Designing a minibinder against an IrrE N-terminal-like domain

An exposed strand poses a mixed chemical problem: its backbone offers hydrogen bonds, while the surface around it combines nonpolar patches with polar and acidic groups. A binder has to cover the former without stranding the latter. Here the target is an IrrE N-terminal-like domain-containing protein from Actinomycetes, and the binder has 89 residues. All structures and binding effects are computed estimates, which only experiment could confirm.

Target sequence: MLTLKNKGGETVGITLNQLYQIAENAELNIIETPLNDDEMGYYDDSTHTILLDNTLNDRQKKCTLAHELVHAKHHDSNHDKRTEARTIRETANWLIDPLEYATIEQLYEGNGTLMALELDITMQVLDDYQHILASRF

Starting binder: MVELKFRFTKKIGNNKVYIYILLEDGIARGKATVTHNGEEYIFEAEGEAKSSEEYLKKLLEIIPELQKAETVEEVKEIIEKFIEEEFLQ

The binder's first strand runs along the target strand containing N29, I30, I31 and E32, with backbone hydrogen bonds from binder K5 to target E32 and from binder R7 to target I30. Target Y20 and E24 lie on a neighboring helix, and the binder's first helix reaches target I31 and T47. All mutations are in the binder, and each mutant is built from and compared with the incumbent, the best design so far.

1. K5E with K16Y leaves predicted affinity about the same. In the first strand, E5 keeps the backbone bond to target E32, but trades a like-charge encounter with target K61 for one with E32. In the second strand, Y16 gives up the lysine's salt bridge to target E24 and finds no steady partner. That bridge appears dispensable, although the two mutations could offset each other. The starting design remains the incumbent.

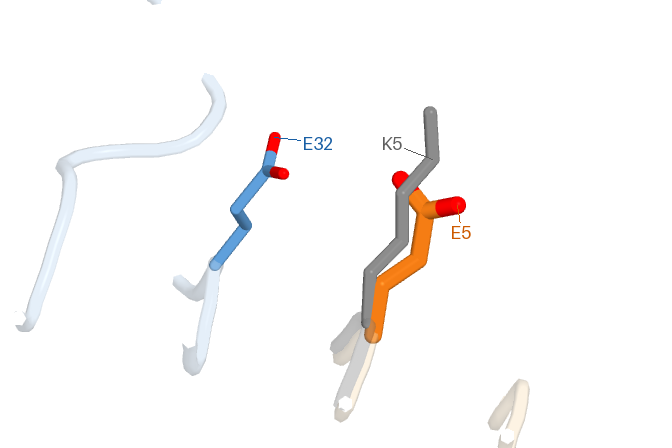
K5E beside target E32, with the old side chain in gray, the new one in orange and the target in blue. In every panel, a dashed line is a polar contact in that particular model; a bond that most other predictions lack is treated as absent in the text.

2. R7K is predicted to weaken binding greatly. This first-strand position keeps its charge and its backbone bond to target I30, but loses its packing against target Y20 and I30. Arginine's flat guanidinium group probably covers that surface in a way lysine's slender tip cannot. A new bond from binder K11 to target E27 does not compensate, and R7 stays.

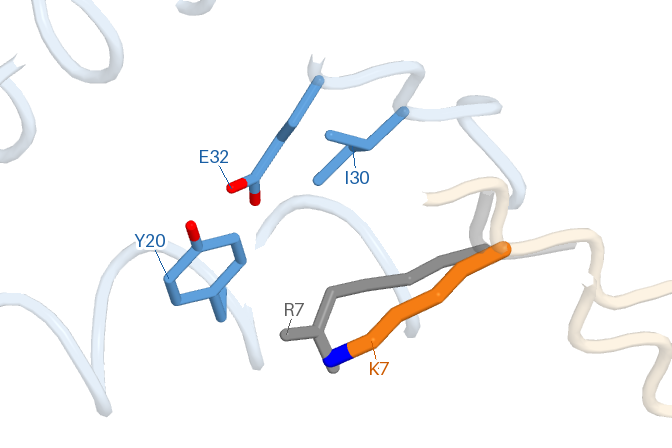
R7K with target Y20, I30 and E32.

3. L60I makes little difference to predicted binding. From the binder's first helix, leucine and isoleucine alike only graze target I31, so rearranging the branches of this side chain has little contact to alter. The incumbent is unchanged.

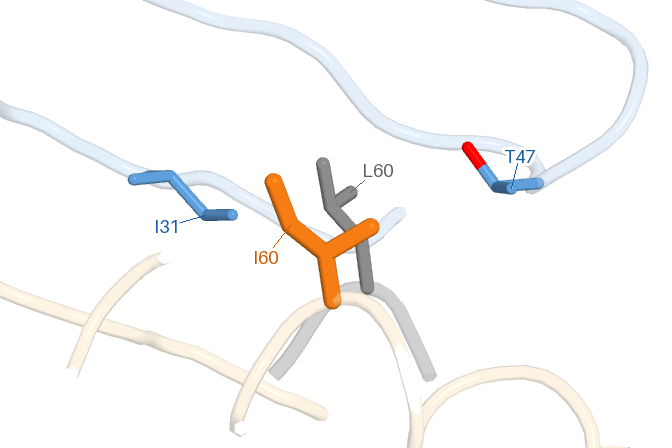
L60I near target I31 and T47.

4. F8L is computed to be strongly unfavorable. F8, in the first strand, rests against target N29, whereas the leucine mutant cannot be placed reliably on the target. The ring may be a good fit for the flat amide of asparagine, but there is no dependable structure in which to test that idea. F8 is retained.

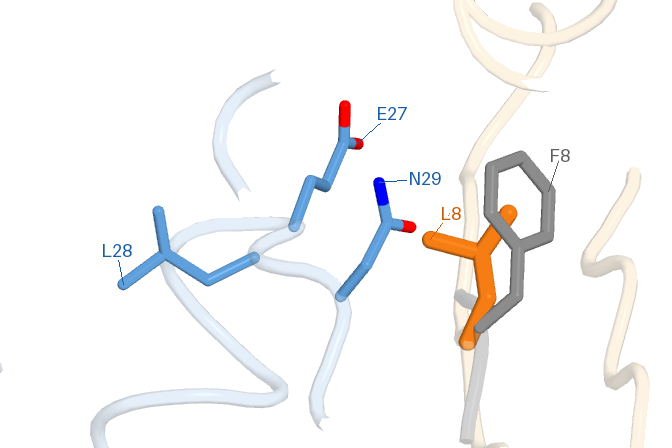
F8L with target E27, L28 and N29.

5. With R7Y, predicted affinity rises. Tyrosine preserves both the packing against target Y20 and I30 and the backbone bond to I30, while binder L56 gains contact with target T33. Taken with the lysine result, this suggests that the patch rewards a broad, flat side chain and does not require a positive charge. This mutant becomes the incumbent.

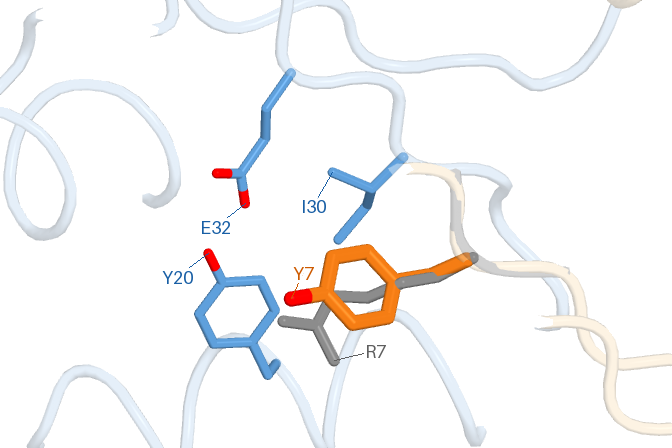
R7Y with target Y20, I30 and E32.

6. The combination of K5L, Y7F and Q67L is predicted to bind far worse, and its position on the target is uncertain. Each mutation removes a polar group: the amine beside target E32, the hydroxyl of the ring lying against target Y20, and the amide of a helix residue that bonds to the backbone of target T47. The loss cannot be assigned to any one of them, and none is kept.

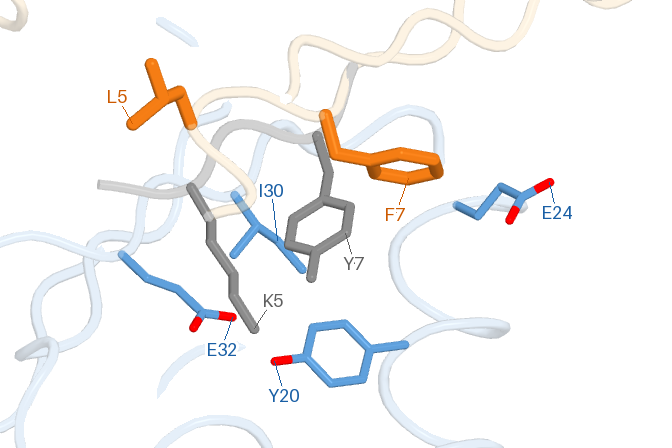
Y7F and K5L laid onto the earlier design's pose, with target Y20, E24, I30 and E32.

7. K16N together with Q67P is heavily disfavored by the calculation, which yields no reliable complex. Asparagine cannot reproduce the salt bridge to target E24, though mutant 1 lost that bridge at little apparent cost. Proline is the likelier suspect, since it can distort a helix and has no side-chain donor for target T47. Neither mutation is tested alone, and the incumbent stands.

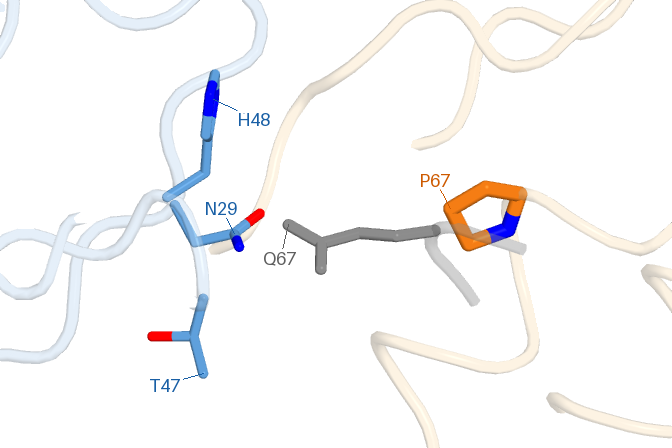
Q67P laid onto the earlier design's pose, with target N29, T47 and H48.

8. Predicted affinity falls sharply with F8Y. Where phenylalanine lies against target N29, tyrosine makes only glancing contact. The added hydroxyl may be hard to accommodate and push the ring out of place, so aromatic character alone is evidently not enough. Position 8 remains phenylalanine.

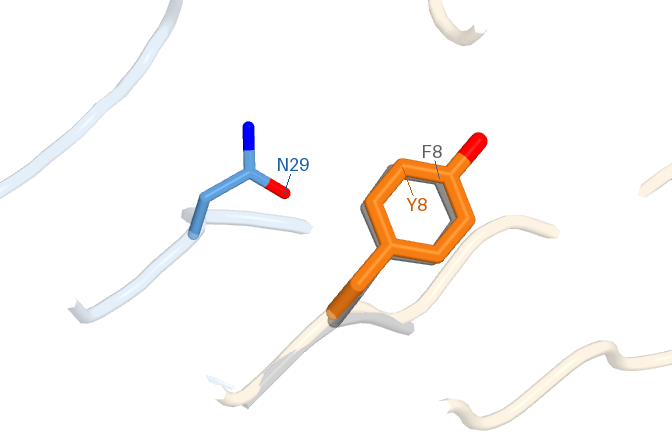
F8Y beside target N29.

9. F6L is predicted to weaken binding. Both side chains reach target I31 from the first strand, and binder K11 even gains contacts with target N25 and E27. The contacts therefore do not explain the decline, although the smaller leucine may cover I31 less fully. F6 is kept.

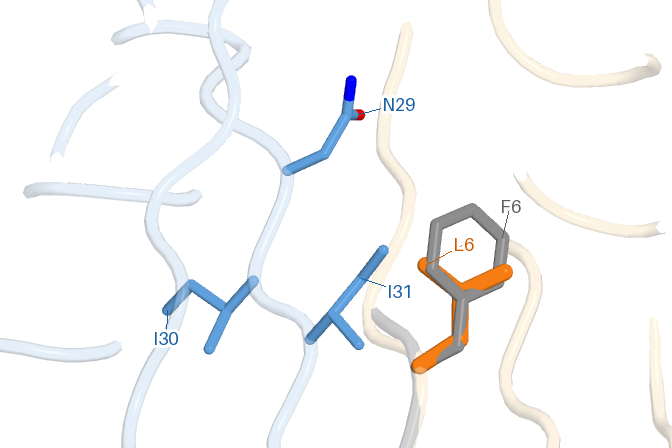
F6L with target N29, I30 and I31.

10. Y7L causes a large drop in predicted affinity. The binder shifts, taking position 7 away from target Y20 and I30 and leaving it to brush target T33, P34 and L35. The backbone bond to I30 disappears, as does the contact between binder L56 and target T33. Being nonpolar seems insufficient here, and a flat side chain may help hold the strands in register. Y7 stays.

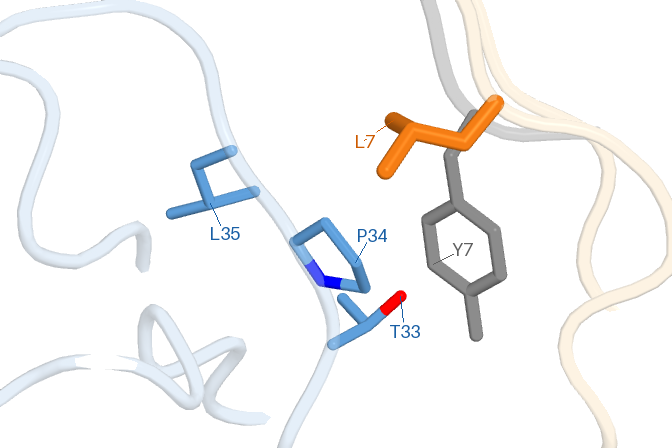
Y7L with target T33, P34 and L35, the old binder laid onto the new pose.

11. Pairing H36D with L60Y is computed to be favorable. Y60 extends from the helix to rest against target T47, where leucine only skimmed target I31, although binder L56 loses its contact with target T33. Position 36, in the third strand, has no steady target contact before or after. Tyrosine's longer reach is the more visible explanation, but an indirect effect of D36 cannot be excluded. Both mutations enter the incumbent.

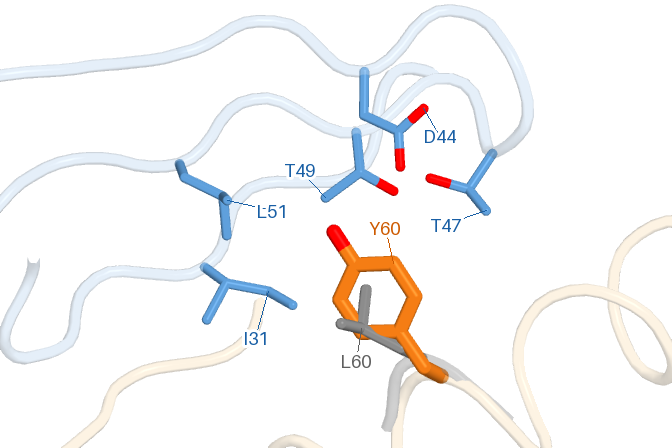
L60Y with target I31, D44, T47, T49 and L51.

12. A mutant carrying K11H, S52F and Q67H is predicted to bind much worse and has no trustworthy placement. In the incumbent, K11 lightly touches target N25 and E27, S52 in the helix skims target T33 and P34, and Q67 bonds to the backbone of target T47. A bulky ring at 52 could crowd the interface, but either histidine could also contribute. All three are discarded.

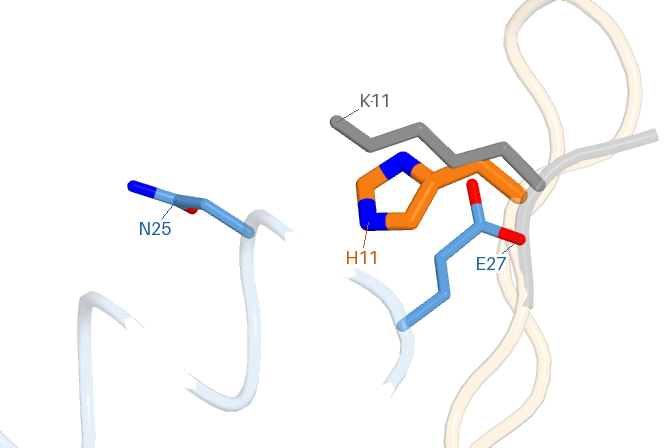
K11H laid onto the earlier design's pose, with target N25 and E27.

13. F8V, Y60S and Q67H together lower predicted affinity. V8 still contacts target N29, so a ring is not essential for that contact. The short S60 loses target T47, and H67 exchanges the bond to T47 for hydrogen bonding and packing with target H48. Binder Y7 and T9 gain hydrogen bonds to target E32 and E24, respectively, and binder F6 meets target N29, but binder L4 leaves target I31 and T33. Lost packing may outweigh the new contacts, though no mutation is isolated. The incumbent holds.

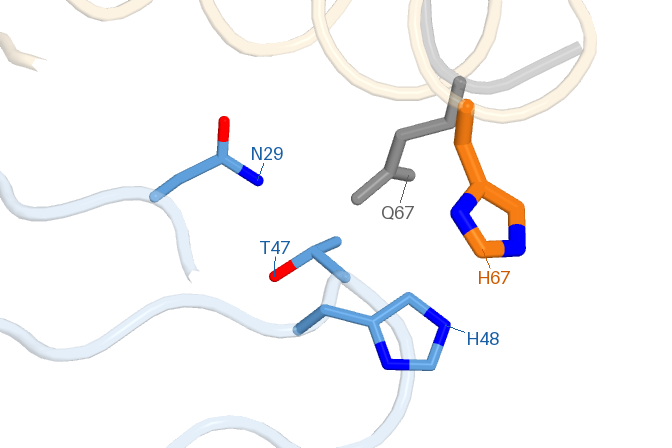
Q67H with target N29, T47 and H48.

14. The calculation strongly disfavors K5M, I63L and Q67S in combination, and finds no convincing binding arrangement. Methionine removes the positive charge beside target E32, leucine reshapes a helix position lying loosely over target N29, I31, T47 and T49, and serine may be too short to bond to T47. Position 67 again changes in company, so its importance is suggested but unproven. Nothing is carried forward.

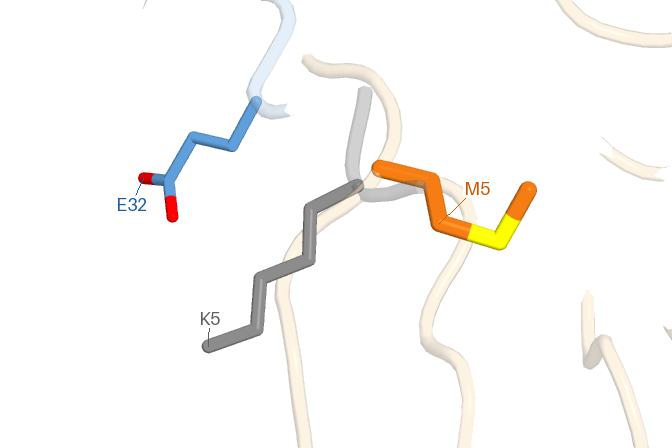
K5M laid onto the earlier design's pose, beside target E32.

15. V2P with Y7K is predicted to weaken binding severely. P2, in the loop ahead of the first strand, preserves the backbone bond to target N54. K7 keeps its backbone bond to target I30 but loses the packing against Y20 and I30. Because lysine did the same on its own in mutant 2, it is the probable cause. Neither mutation is adopted.

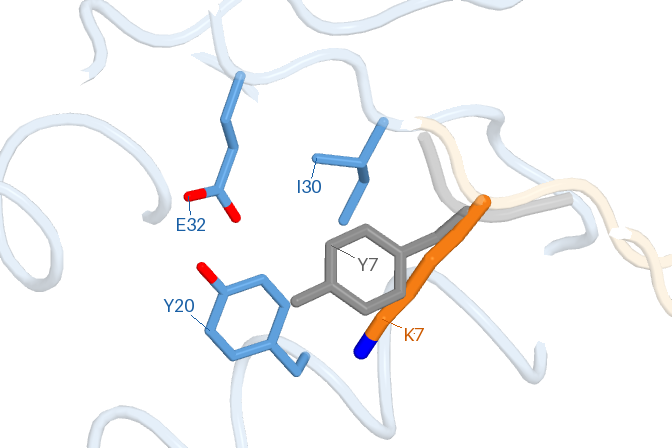
Y7K with target Y20, I30 and E32.

16. V2K is computed to be roughly neutral. The bond to target N54 comes from the binder's backbone and survives with valine, proline or lysine, which suggests that this side chain matters little to the interface. The incumbent keeps V2.

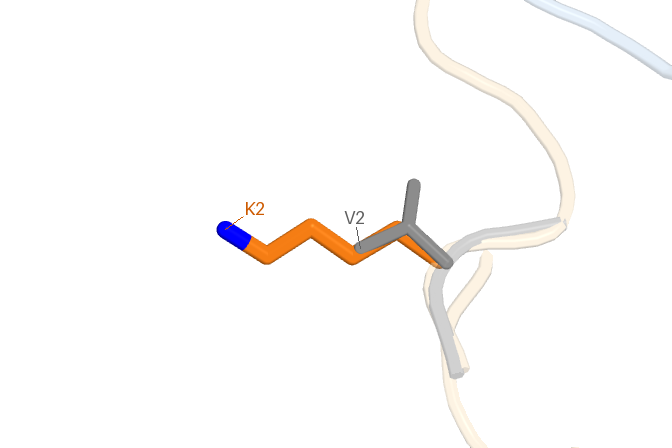
V2K, with no target residue close enough to be drawn.

17. K5R, T9A and K11Y together are predicted to strengthen binding. All lie in the first strand. R5 retains the backbone bond and packing with target E32 and adds a salt bridge to it, despite remaining near the positive target K61. A9 maintains contact with target E24 using only a methyl group. Y11 lies against target E27 and forms a backbone hydrogen bond with it, where lysine made only slight contact. The salt bridge and added packing are plausible sources of the gain, but their shares are unknown. All three are carried forward.

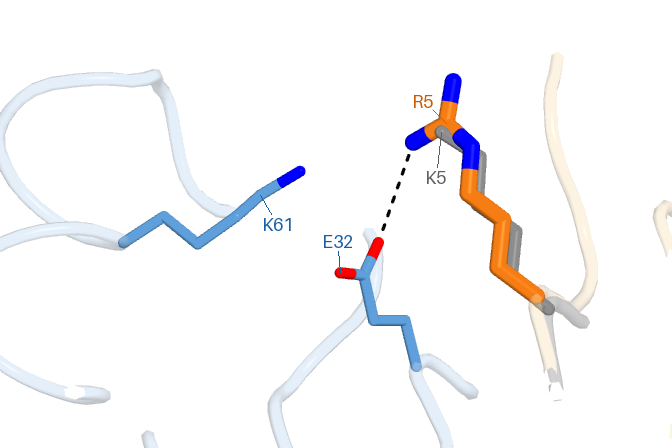
K5R with target E32 and K61.

Mutant 17 is the best design overall and is predicted to bind far better than the start, with a confidently modelled interface. It carries K5R, R7Y, T9A, K11Y, H36D and L60Y. In this final model, binder Y60 rests against target I31 instead of T47, and the unmutated binder Y18 packs against and hydrogen bonds to target E24.

Final binder: MVELRFYFAKYIGNNKVYIYILLEDGIARGKATVTDNGEEYIFEAEGEAKSSEEYLKKLYEIIPELQKAETVEEVKEIIEKFIEEEFLQ

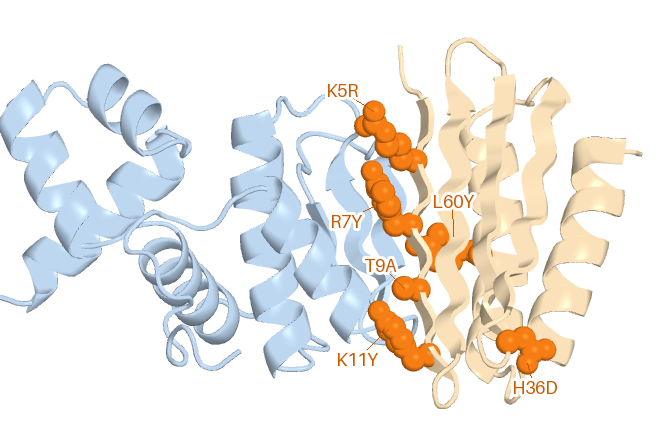
The final complex, with the target in pale blue, the binder in pale orange and side chains that differ from the start as orange spheres.

For this target, the predictions favor a binder strand paired through its backbone with target I30 and E32 and supported by closely fitting side chains. Binder positions 6 to 8 give the clearest evidence. Position 7 calls for a broad, flat group against target Y20 and I30, with tyrosine preferred to arginine. Phenylalanine is the favored residue among those tried at position 6, over target I31, and at position 8, against target N29.

Around this core, the calculations favor arginine at binder position 5 for a salt bridge to target E32, tyrosine at 11 against target E27, and tyrosine at 60 near target I31 and T47, although each was introduced alongside other mutations. Alanine appears sufficient at 9, and position 2 seems permissive. Glutamine at 67 is prudent to keep for its bond to the backbone of target T47, since every combination replacing it is predicted to bind worse. The mutations to avoid are lysine or leucine at 7, leucine at 6, and leucine or tyrosine at 8. Several of these look conservative, but at this site the predictions appear to depend more on a side chain's shape than on its chemical class.